# Reading side-chain swaps in a minibinder against a GatB/YqeY domain

The target was a GatB/YqeY domain-containing protein from an Armatimonadota bacterium, possibly a single domain of it: MSIYSQIQADMVAALKARDSERRAALSFLFSELKAVAVEKGDRTDLPDTDATSVLQKQKKSLDETLKSAEDGNREDLATKTRYEIALIGEYLPQAPSEQEVDAVVRAVIADMNATSMRDMGKVMAEVSHRLAGVDKSVLSGVVKKLLA

The starting design was a minibinder of 65 residues: RRRRRRRRRSEEEFEAELRRRAALAATAEVSQKIMDRLIEAGAPNADEEMKRLIDIMISFAQRAV

Here is the predicted structure of the unmutated complex.
């Protein structure tokens, strides 16, 4: 089940459970996914790579909102924002294992027919897109090892 | 001349985010009432109906913000 579909199913479950806090937070998250799904022309789903990118961007925006709420002593908003950040974590993939990173980098190198460090820039661009949650220094180390 | 505004506007971002949250909360309240009615009626397709209604309601909330 895609992240998009899982969030939608969890919204229905929150309605059945009458969990108004979870329902409100899920609606907030889903609205961002829906906007991108519509933009891409698929109103009923969104690929997990796109959904992950949306949620990570939303988390960065919420991190800024949380800081502003704390600086302005807006504890009601800060509490809601902390809940939403934690909720996003339930849907974001765990940091990929070394094995998963290695597999993605190998696939990108093969797809691009990359053979040397001259291809480093284009390989890094694609690997960073596919593994948006992974530190670029970690990715660059794996790419260098595999292109060597 | 640079059109990019600095991240000066946490207050503008708060206000816009608060409006979006309020619109989504209002549609979520309607959704809860509809779900309650479907469950009370024993509707066999309540989950599928709510999935469609969620899509519609989120679209309305996006236009409100």
């Amino acid at each position: 089940m895609s992240i998009y579909s899982q969030i939608q199913a969890d919204m229905v479950a929150a309605l059945k459970a009458r969990d108004s806090e979870r329902r409100a937070a899920l609606s907030f998250l889903f609205s961002e996914l829906k906007a991108v799904a519509v933009e891409k022309g698929d109103r009923t789903d969104l690929p997990d790579t796109d959904a992950t990118s949306v949620l990570q961007k939303q988390k960065k925006s919420l991190d800024e909102t949380l800081k502003s709420a704390e600086d302005g002593n807006r504890e009601d908003l800060a509490t809601k924002t902390r809940y939403e950040i934690a909720l996003i974590g339930e849907y974001l993939p765990q940091a990929p294992s070394e094995q998963e990173v290695d597999a993605v980098v190998r696939a990108v190198i093969a797809d691009m027919n990359a053979t040397s460090m001259r291809d480093m820039g284009k390989v890094m661009a694609e690997v960073s897109h596919r593994l948006a949650g992974v530190d670029k220094s970690v990715l660059s180390g794996v790419v260098k090892k595999l292109l060597a | 001349r640079r059109r990019r505004r600095r991240r000066r506007r946490s207050e503008e971002e708060f206000e816009a985010e608060l409006r979006r949250r309020a619109a989504l909360a209002a549609t979520a309240e309607v959704s809860q009432k509809i779900m309650d009615r479907l469950i009370e009626a024993g509707a066999p397709n309540a989950d599928e109906e709510m999935k469609r209604l969620i899509d519609i309601m989120i679209s309305f909330a996006q236009r409100a913000v």

The site was mostly helical. It offered the nonpolar side chains of M11, V12, L15, F28 and F30, among basic residues such as K16, R18, R23 and K34 and the acidic E32 and E84. The binder's first helix ran from the target's T65 and F28 across to L15 and R18, while its second lay along Q8, M11, F30 and K34.

All structures and outcomes here were computed, so every verdict reflects a predicted interface and none a measured affinity. Each design was made from, and compared with, the best one so far, called the reference. Swaps always name binder residues.

## 1. D47E

For the D47E variant, the predicted strength of binding stayed about the same. D47, in the second helix, rested against the target's V12 and K16 and formed a salt bridge with K16. Glutamate carries the same charge on a longer arm, and it kept these interactions. The binder's I54 and I58 lost touch with target F30 and S27, respectively, at no evident cost. The starting design remained the reference.

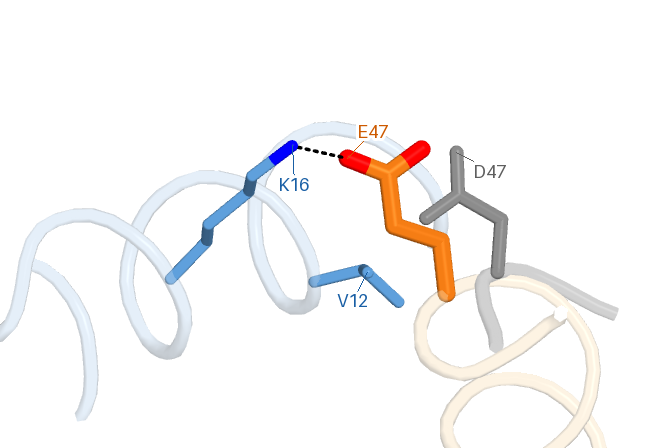
D47E beside target V12 and K16, with the old side chain gray, the new one orange and the target's residues blue. These views use one predicted model apiece and draw its polar contacts as dashes; only those that persist from model to model count as bonds in the text.

## 2. S10T and E17A

Taken together, S10T and E17A appeared neutral for predicted binding. Loop position 10 only grazed target S68 with either side chain. E17, in the first helix, had lain against target F28 and T65 and hydrogen-bonded to T65, but it also sat near the like-charged E84. Alanine gave all this up and touched target L77, while the binder's F14, R21 and Q62 picked up contacts. Relief of charge repulsion may have offset the lost hydrogen bond. Neither swap was kept.

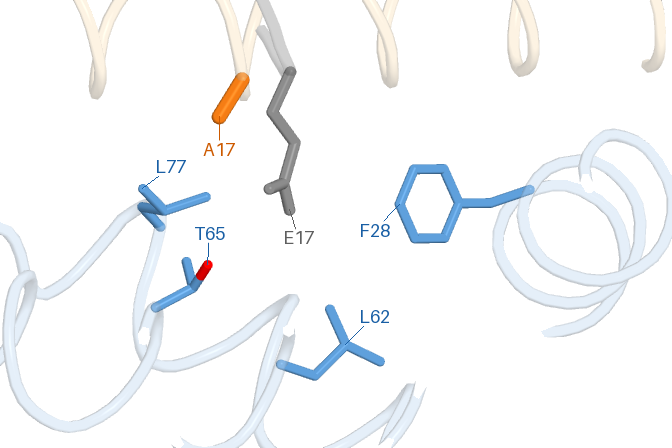
E17A with target F28, L62, T65 and L77.

## 3. A28P and D47E

Under A28P and D47E, the predicted affinity fell sharply, and the binder could not be placed reliably on the target. A28 had sat within the first helix, against target R23. Proline lacks the amide hydrogen needed for helical hydrogen bonding and tends to kink a helix. Since D47E alone had been tolerated, the proline was the likely cause. The reference stood.

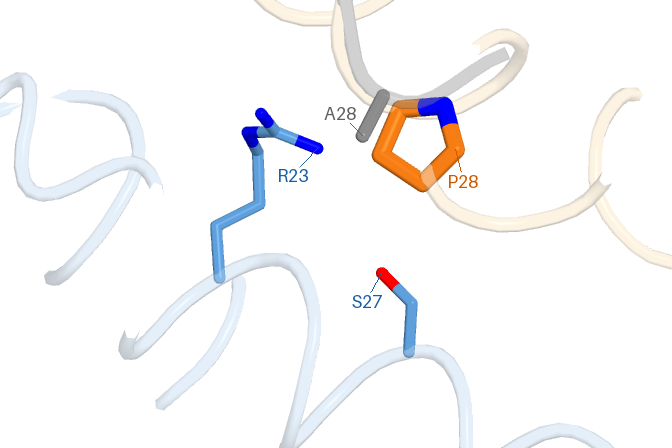
A28P near target R23 and S27.

## 4. F14A and K51L

F14A and K51L left the binder's modelled hold far looser than the reference's, with no dependable bound arrangement. F14, in the first helix, had covered target T65, S68 and L77, a surface that alanine is too small to span. K51, in the second helix, had leaned on target Q8 and made a backbone hydrogen bond with it. Leucine shortened that side chain and removed its charge. Either swap could have been responsible, and both were dropped.

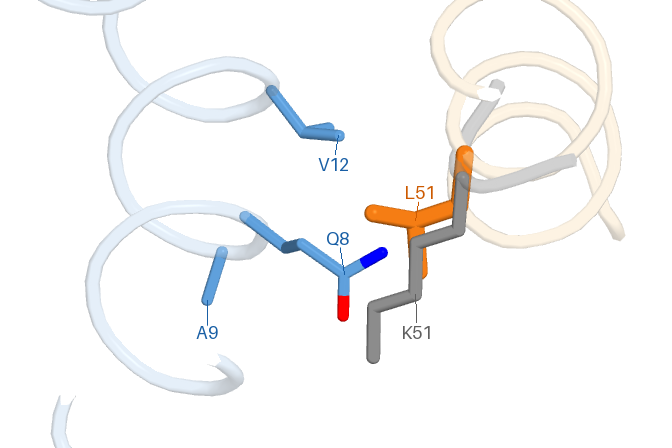
K51L near target Q8, A9 and V12.

## 5. S10T

With S10T, the binder was expected to bind about as tightly as before. Serine had only brushed target S68, and threonine made no lasting contact. Elsewhere, the binder's I58 reached target M11. An extra methyl group on a loop at the edge of the interface probably had little to act on, and the reference did not change.

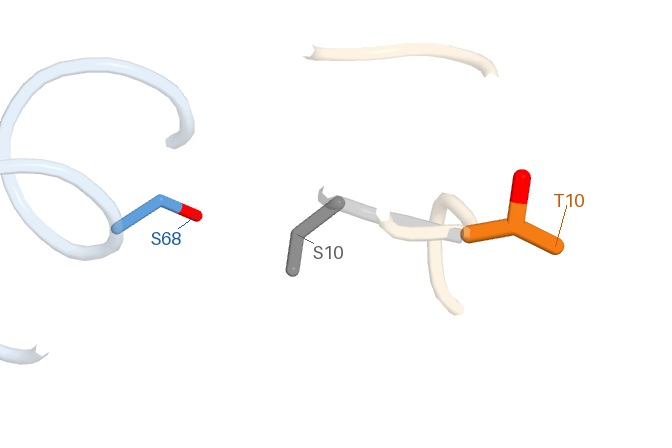
S10T and target S68.

## 6. K51R

Variant K51R was predicted to preserve affinity. Arginine, like lysine, is long and positively charged, and it retained both the contact with target Q8 and the backbone hydrogen bond. Nearby, the binder's I58 gained target M11 but lost K34, and I54 lost F30. This conservative swap offered no clear advantage and was not carried forward.

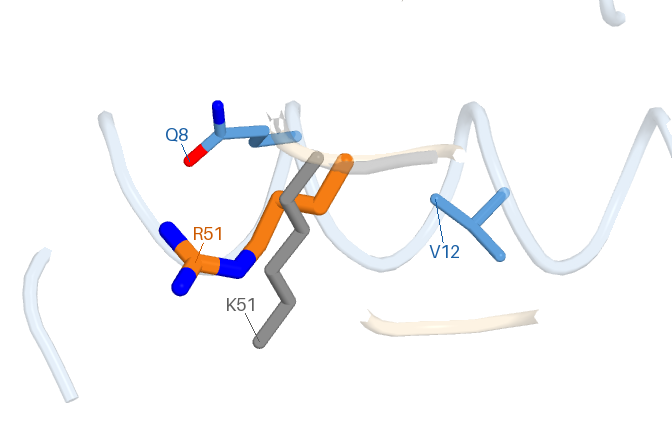
K51R alongside target Q8 and V12.

## 7. E17N and D36W

For the variant with E17N and D36W, the predicted strength of binding shrank, and the binder's position became uncertain. Asparagine shortened and neutralized the side chain that had met target F28 and T65. Tryptophan put a bulky, uncharged ring where D36, in the first helix, had formed a salt bridge with target R18. Position 17 had accepted alanine in design 2, which cast some suspicion on D36W, but asparagine also suits helices poorly. Both swaps were discarded.

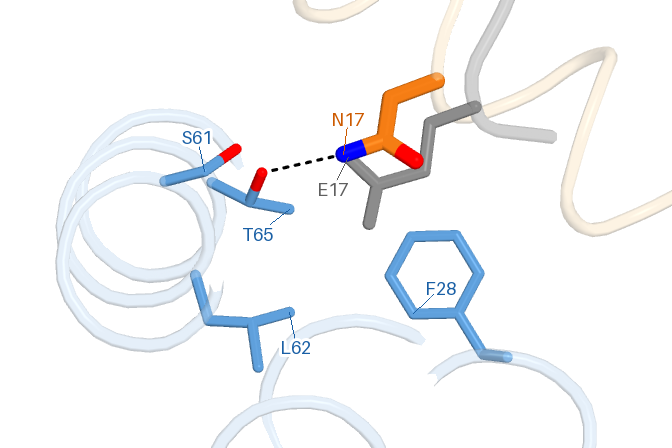
E17N with target F28, S61, L62 and T65.

## 8. L18F and M35Q

As a pair, L18F and M35Q appeared strongly to disfavor binding in the prediction, which gave no trustworthy placement. Both lay in the first helix, where L18 had touched target L77 and M35 had lain across target L15 and K16. The larger, rigid phenylalanine may have crowded its neighbors, while glutamine brought a polar amide to a largely nonpolar contact. This design could not separate those effects, and the reference stayed.

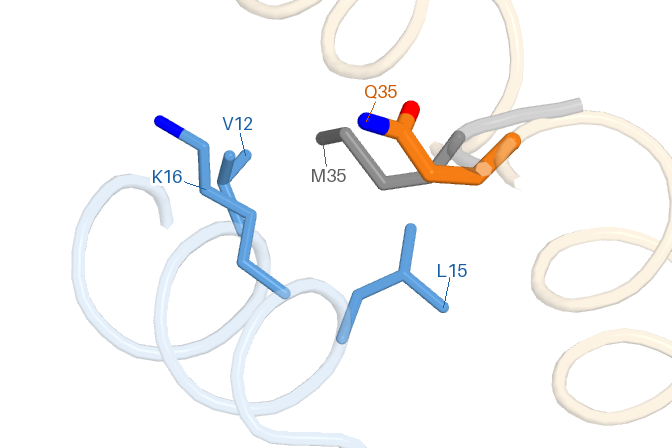
M35Q near target V12, L15 and K16.

## 9. A28M and S59E

Under A28M and S59E, the predicted affinity rose substantially. Where A28 had touched only target R23, the long, flexible methionine reached M11, L15, R23 and S27. In the second helix, S59 had scarcely met target K34. Glutamate lay against K34 and V38 and formed salt bridges with K34 and the loop residue R43.

The binder's E29 also gained a salt bridge with target R23, although a few contacts disappeared, including the hydrogen bond from binder E17 to target T65. One swap plausibly filled nonpolar space and the other complemented a basic patch, but neither was tested alone. Both were carried forward in the new reference.

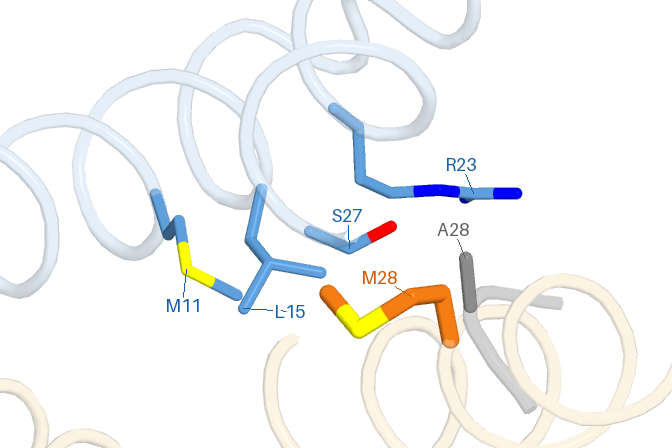
A28M among target M11, L15, R23 and S27.

## 10. D47E and I54H

D47E and I54H left the predicted hold on the target much looser. E47 kept the salt bridge with target K16, as in design 1. In the second helix, I54 had nestled against target M11 and L15, whereas histidine touched only M11. The binder's M28 also lost target M11, M50 lost V12, and K51 lost its backbone hydrogen bond with Q8. Given the earlier tolerance of D47E, the likely problem was a polar ring in a hydrophobic patch. Design 9 remained the reference.

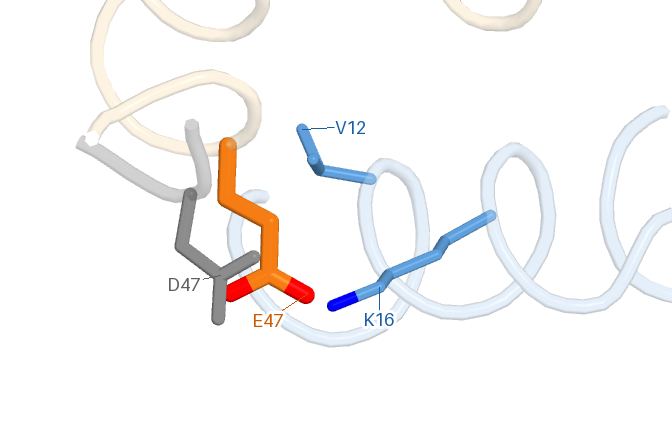
D47E beside target V12 and K16.

## 11. I58V and Q62V

With I58V and Q62V, the binder was expected to bind roughly as tightly as the reference. Both sat in the second helix. The shorter V58 kept target F30 and S31, losing M11 but touching K34. Q62 had contacted target A35, and valine added S31 and K34. Gains and losses may have balanced, and neither swap was retained.

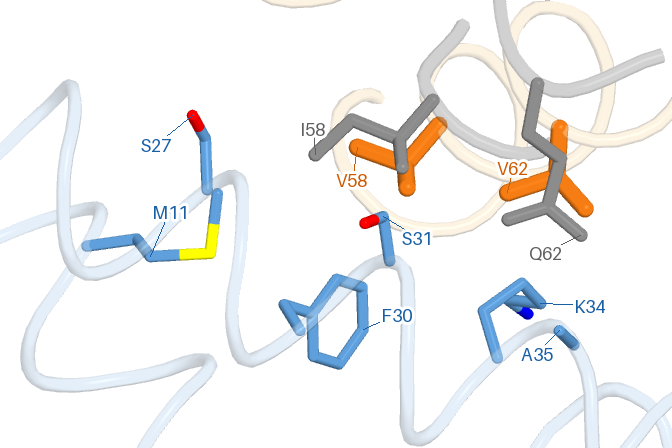
I58V and Q62V with target M11, S27, F30, S31, K34 and A35.

## 12. S31P and D36L

The variant with S31P and D36L was predicted to lower affinity greatly, and no reliable complex emerged. The binder's S31 had touched target L15 from within the first helix, which proline could distort. Leucine could not replace the salt bridge between binder D36 and target R18. This echoed both the proline of design 3 and the lost charge of design 7, so neither swap could be singled out. The reference was unchanged.

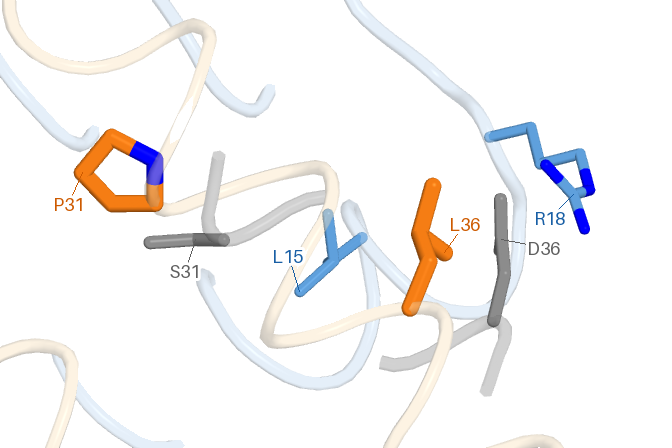
S31P and D36L near target L15 and R18.

## 13. M35Q

For the M35Q variant, the predicted strength of binding declined. Glutamine still lay against target L15 and K16, as methionine had, and even added hydrogen bonding to the backbone at V12 and K16. The binder's S31, however, lost target L15. A buried amide must give up its bonds to water, and the new ones probably did not repay that cost. M35Q may therefore have contributed to the loss in design 8. Methionine was kept.

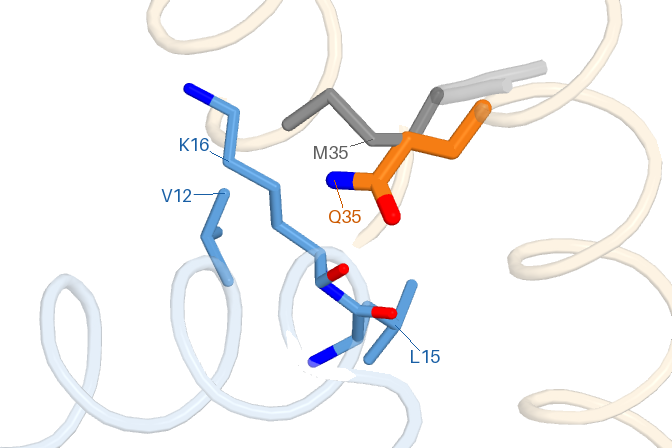
M35Q against target V12, L15 and K16.

## 14. K51M and D55I

Taken together, K51M and D55I appeared to disfavor binding in the model. M51 preserved the lysine's contacts with target Q8 and V12 and added A9. D55, also in the second helix, had made a hydrogen bond to target Y4 and a salt bridge with K34. Isoleucine lost both, though it touched Q8, F30, K34 and R43.

Farther along, the binder's I58 and Q62 gained interactions with target K34, while E59 lost V38 and Q62 lost A35. Nonpolar contact was probably a poor substitute for an acid beside basic residues, although K51M may have shared the blame. Neither swap was kept.

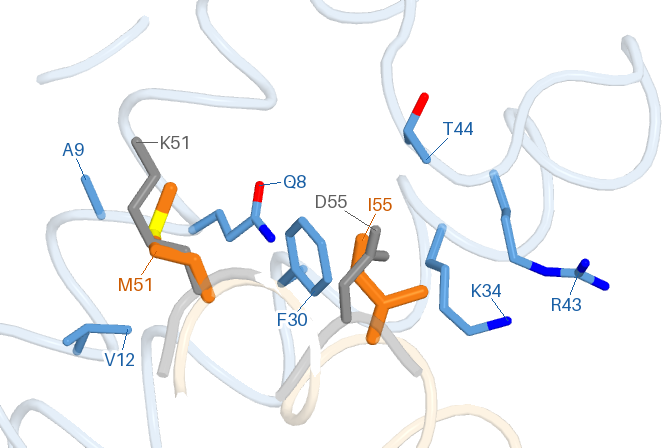
K51M and D55I with target Q8, A9, V12, F30, K34 and R43.

## 15. I54M

Under I54M, the predicted affinity moved upward. Methionine touched target M11 and L15, just as isoleucine had. The binder's L24 gained target S27, but M28 lost M11 and L15, and D47 lost V12, so the contacts alone did not explain the gain. An unbranched, flexible side chain may have fitted the patch better while keeping the nonpolar character that histidine had lacked. This design became the reference.

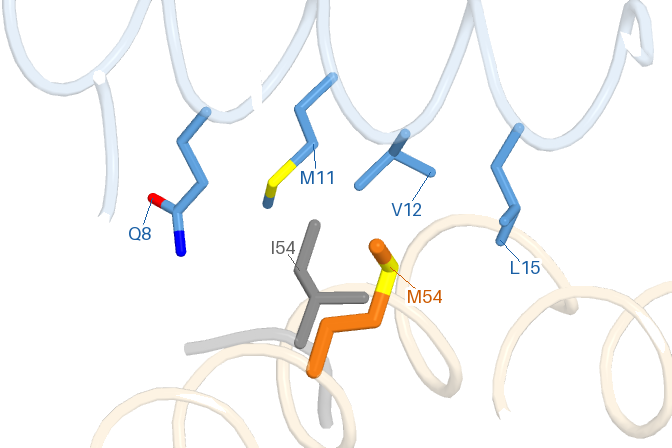
I54M with target Q8, M11, V12 and L15.

## 16. Q32E and A43T

Q32E and A43T left the modelled hold looser than the reference's. Loop position 43 of the binder made no persistent target contact before or after. Q32, in the first helix, had hydrogen-bonded to target R23 and the backbone of L15. Glutamate still touched L15 and formed a salt bridge with R23, but it cannot donate a hydrogen bond and lost the backbone link. The binder's E29 also lost its own bridge to R23, and L24 lost target S27. Q32E was the likelier cause, though it was not isolated, and both swaps were dropped.

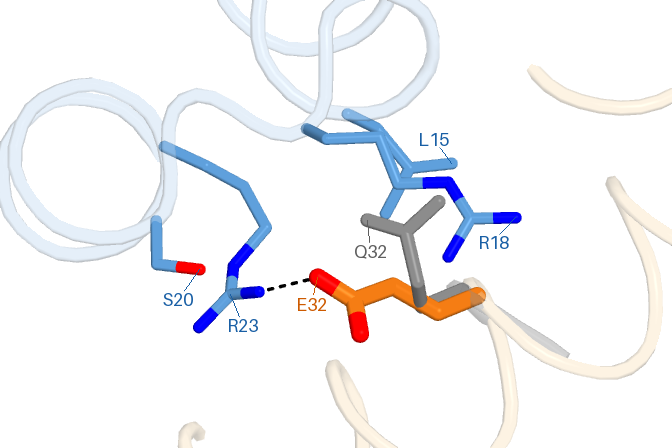
Q32E with target L15, R18, S20 and R23.

## The final design and what the target favored

The best was design 15, which carried A28M, I54M and S59E: RRRRRRRRRSEEEFEAELRRRAALAATMEVSQKIMDRLIEAGAPNADEEMKRLMDIMIEFAQRAV

It was predicted to bind far better than the starting design, with a confidently modelled interface.

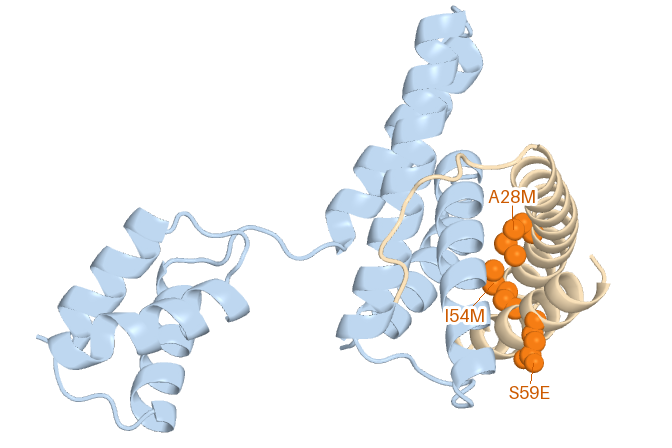
The whole final complex, with the target pale blue, the binder pale orange and the side chains that differ from the start as orange spheres.

The predictions favored nonpolar cover for the target's M11 and L15, with methionine at binder position 54 and methionine over glutamine at 35, the clearest lessons from single swaps. Binder L24 and I58 extended the contact to target F28 and F30. Methionine at 28, against target R23 and S27, was favored jointly with glutamate at 59.

Around this center, the favored design met the target's basic residues with acids: binder E29 with R23, D36 with R18, D47 with K16, D55 with K34 and E59 with R43. Binder R20 and R21 paired with target E32 and E84, and a hydrogen-bond donor seemed preferable at position 32. Conservative swaps at 10, 47 and 51 made little difference.

The predictions argued against polar side chains at 35 and 54 and, on evidence from paired swaps, against proline within the first helix or nonpolar replacements for the acids at 36 and 55.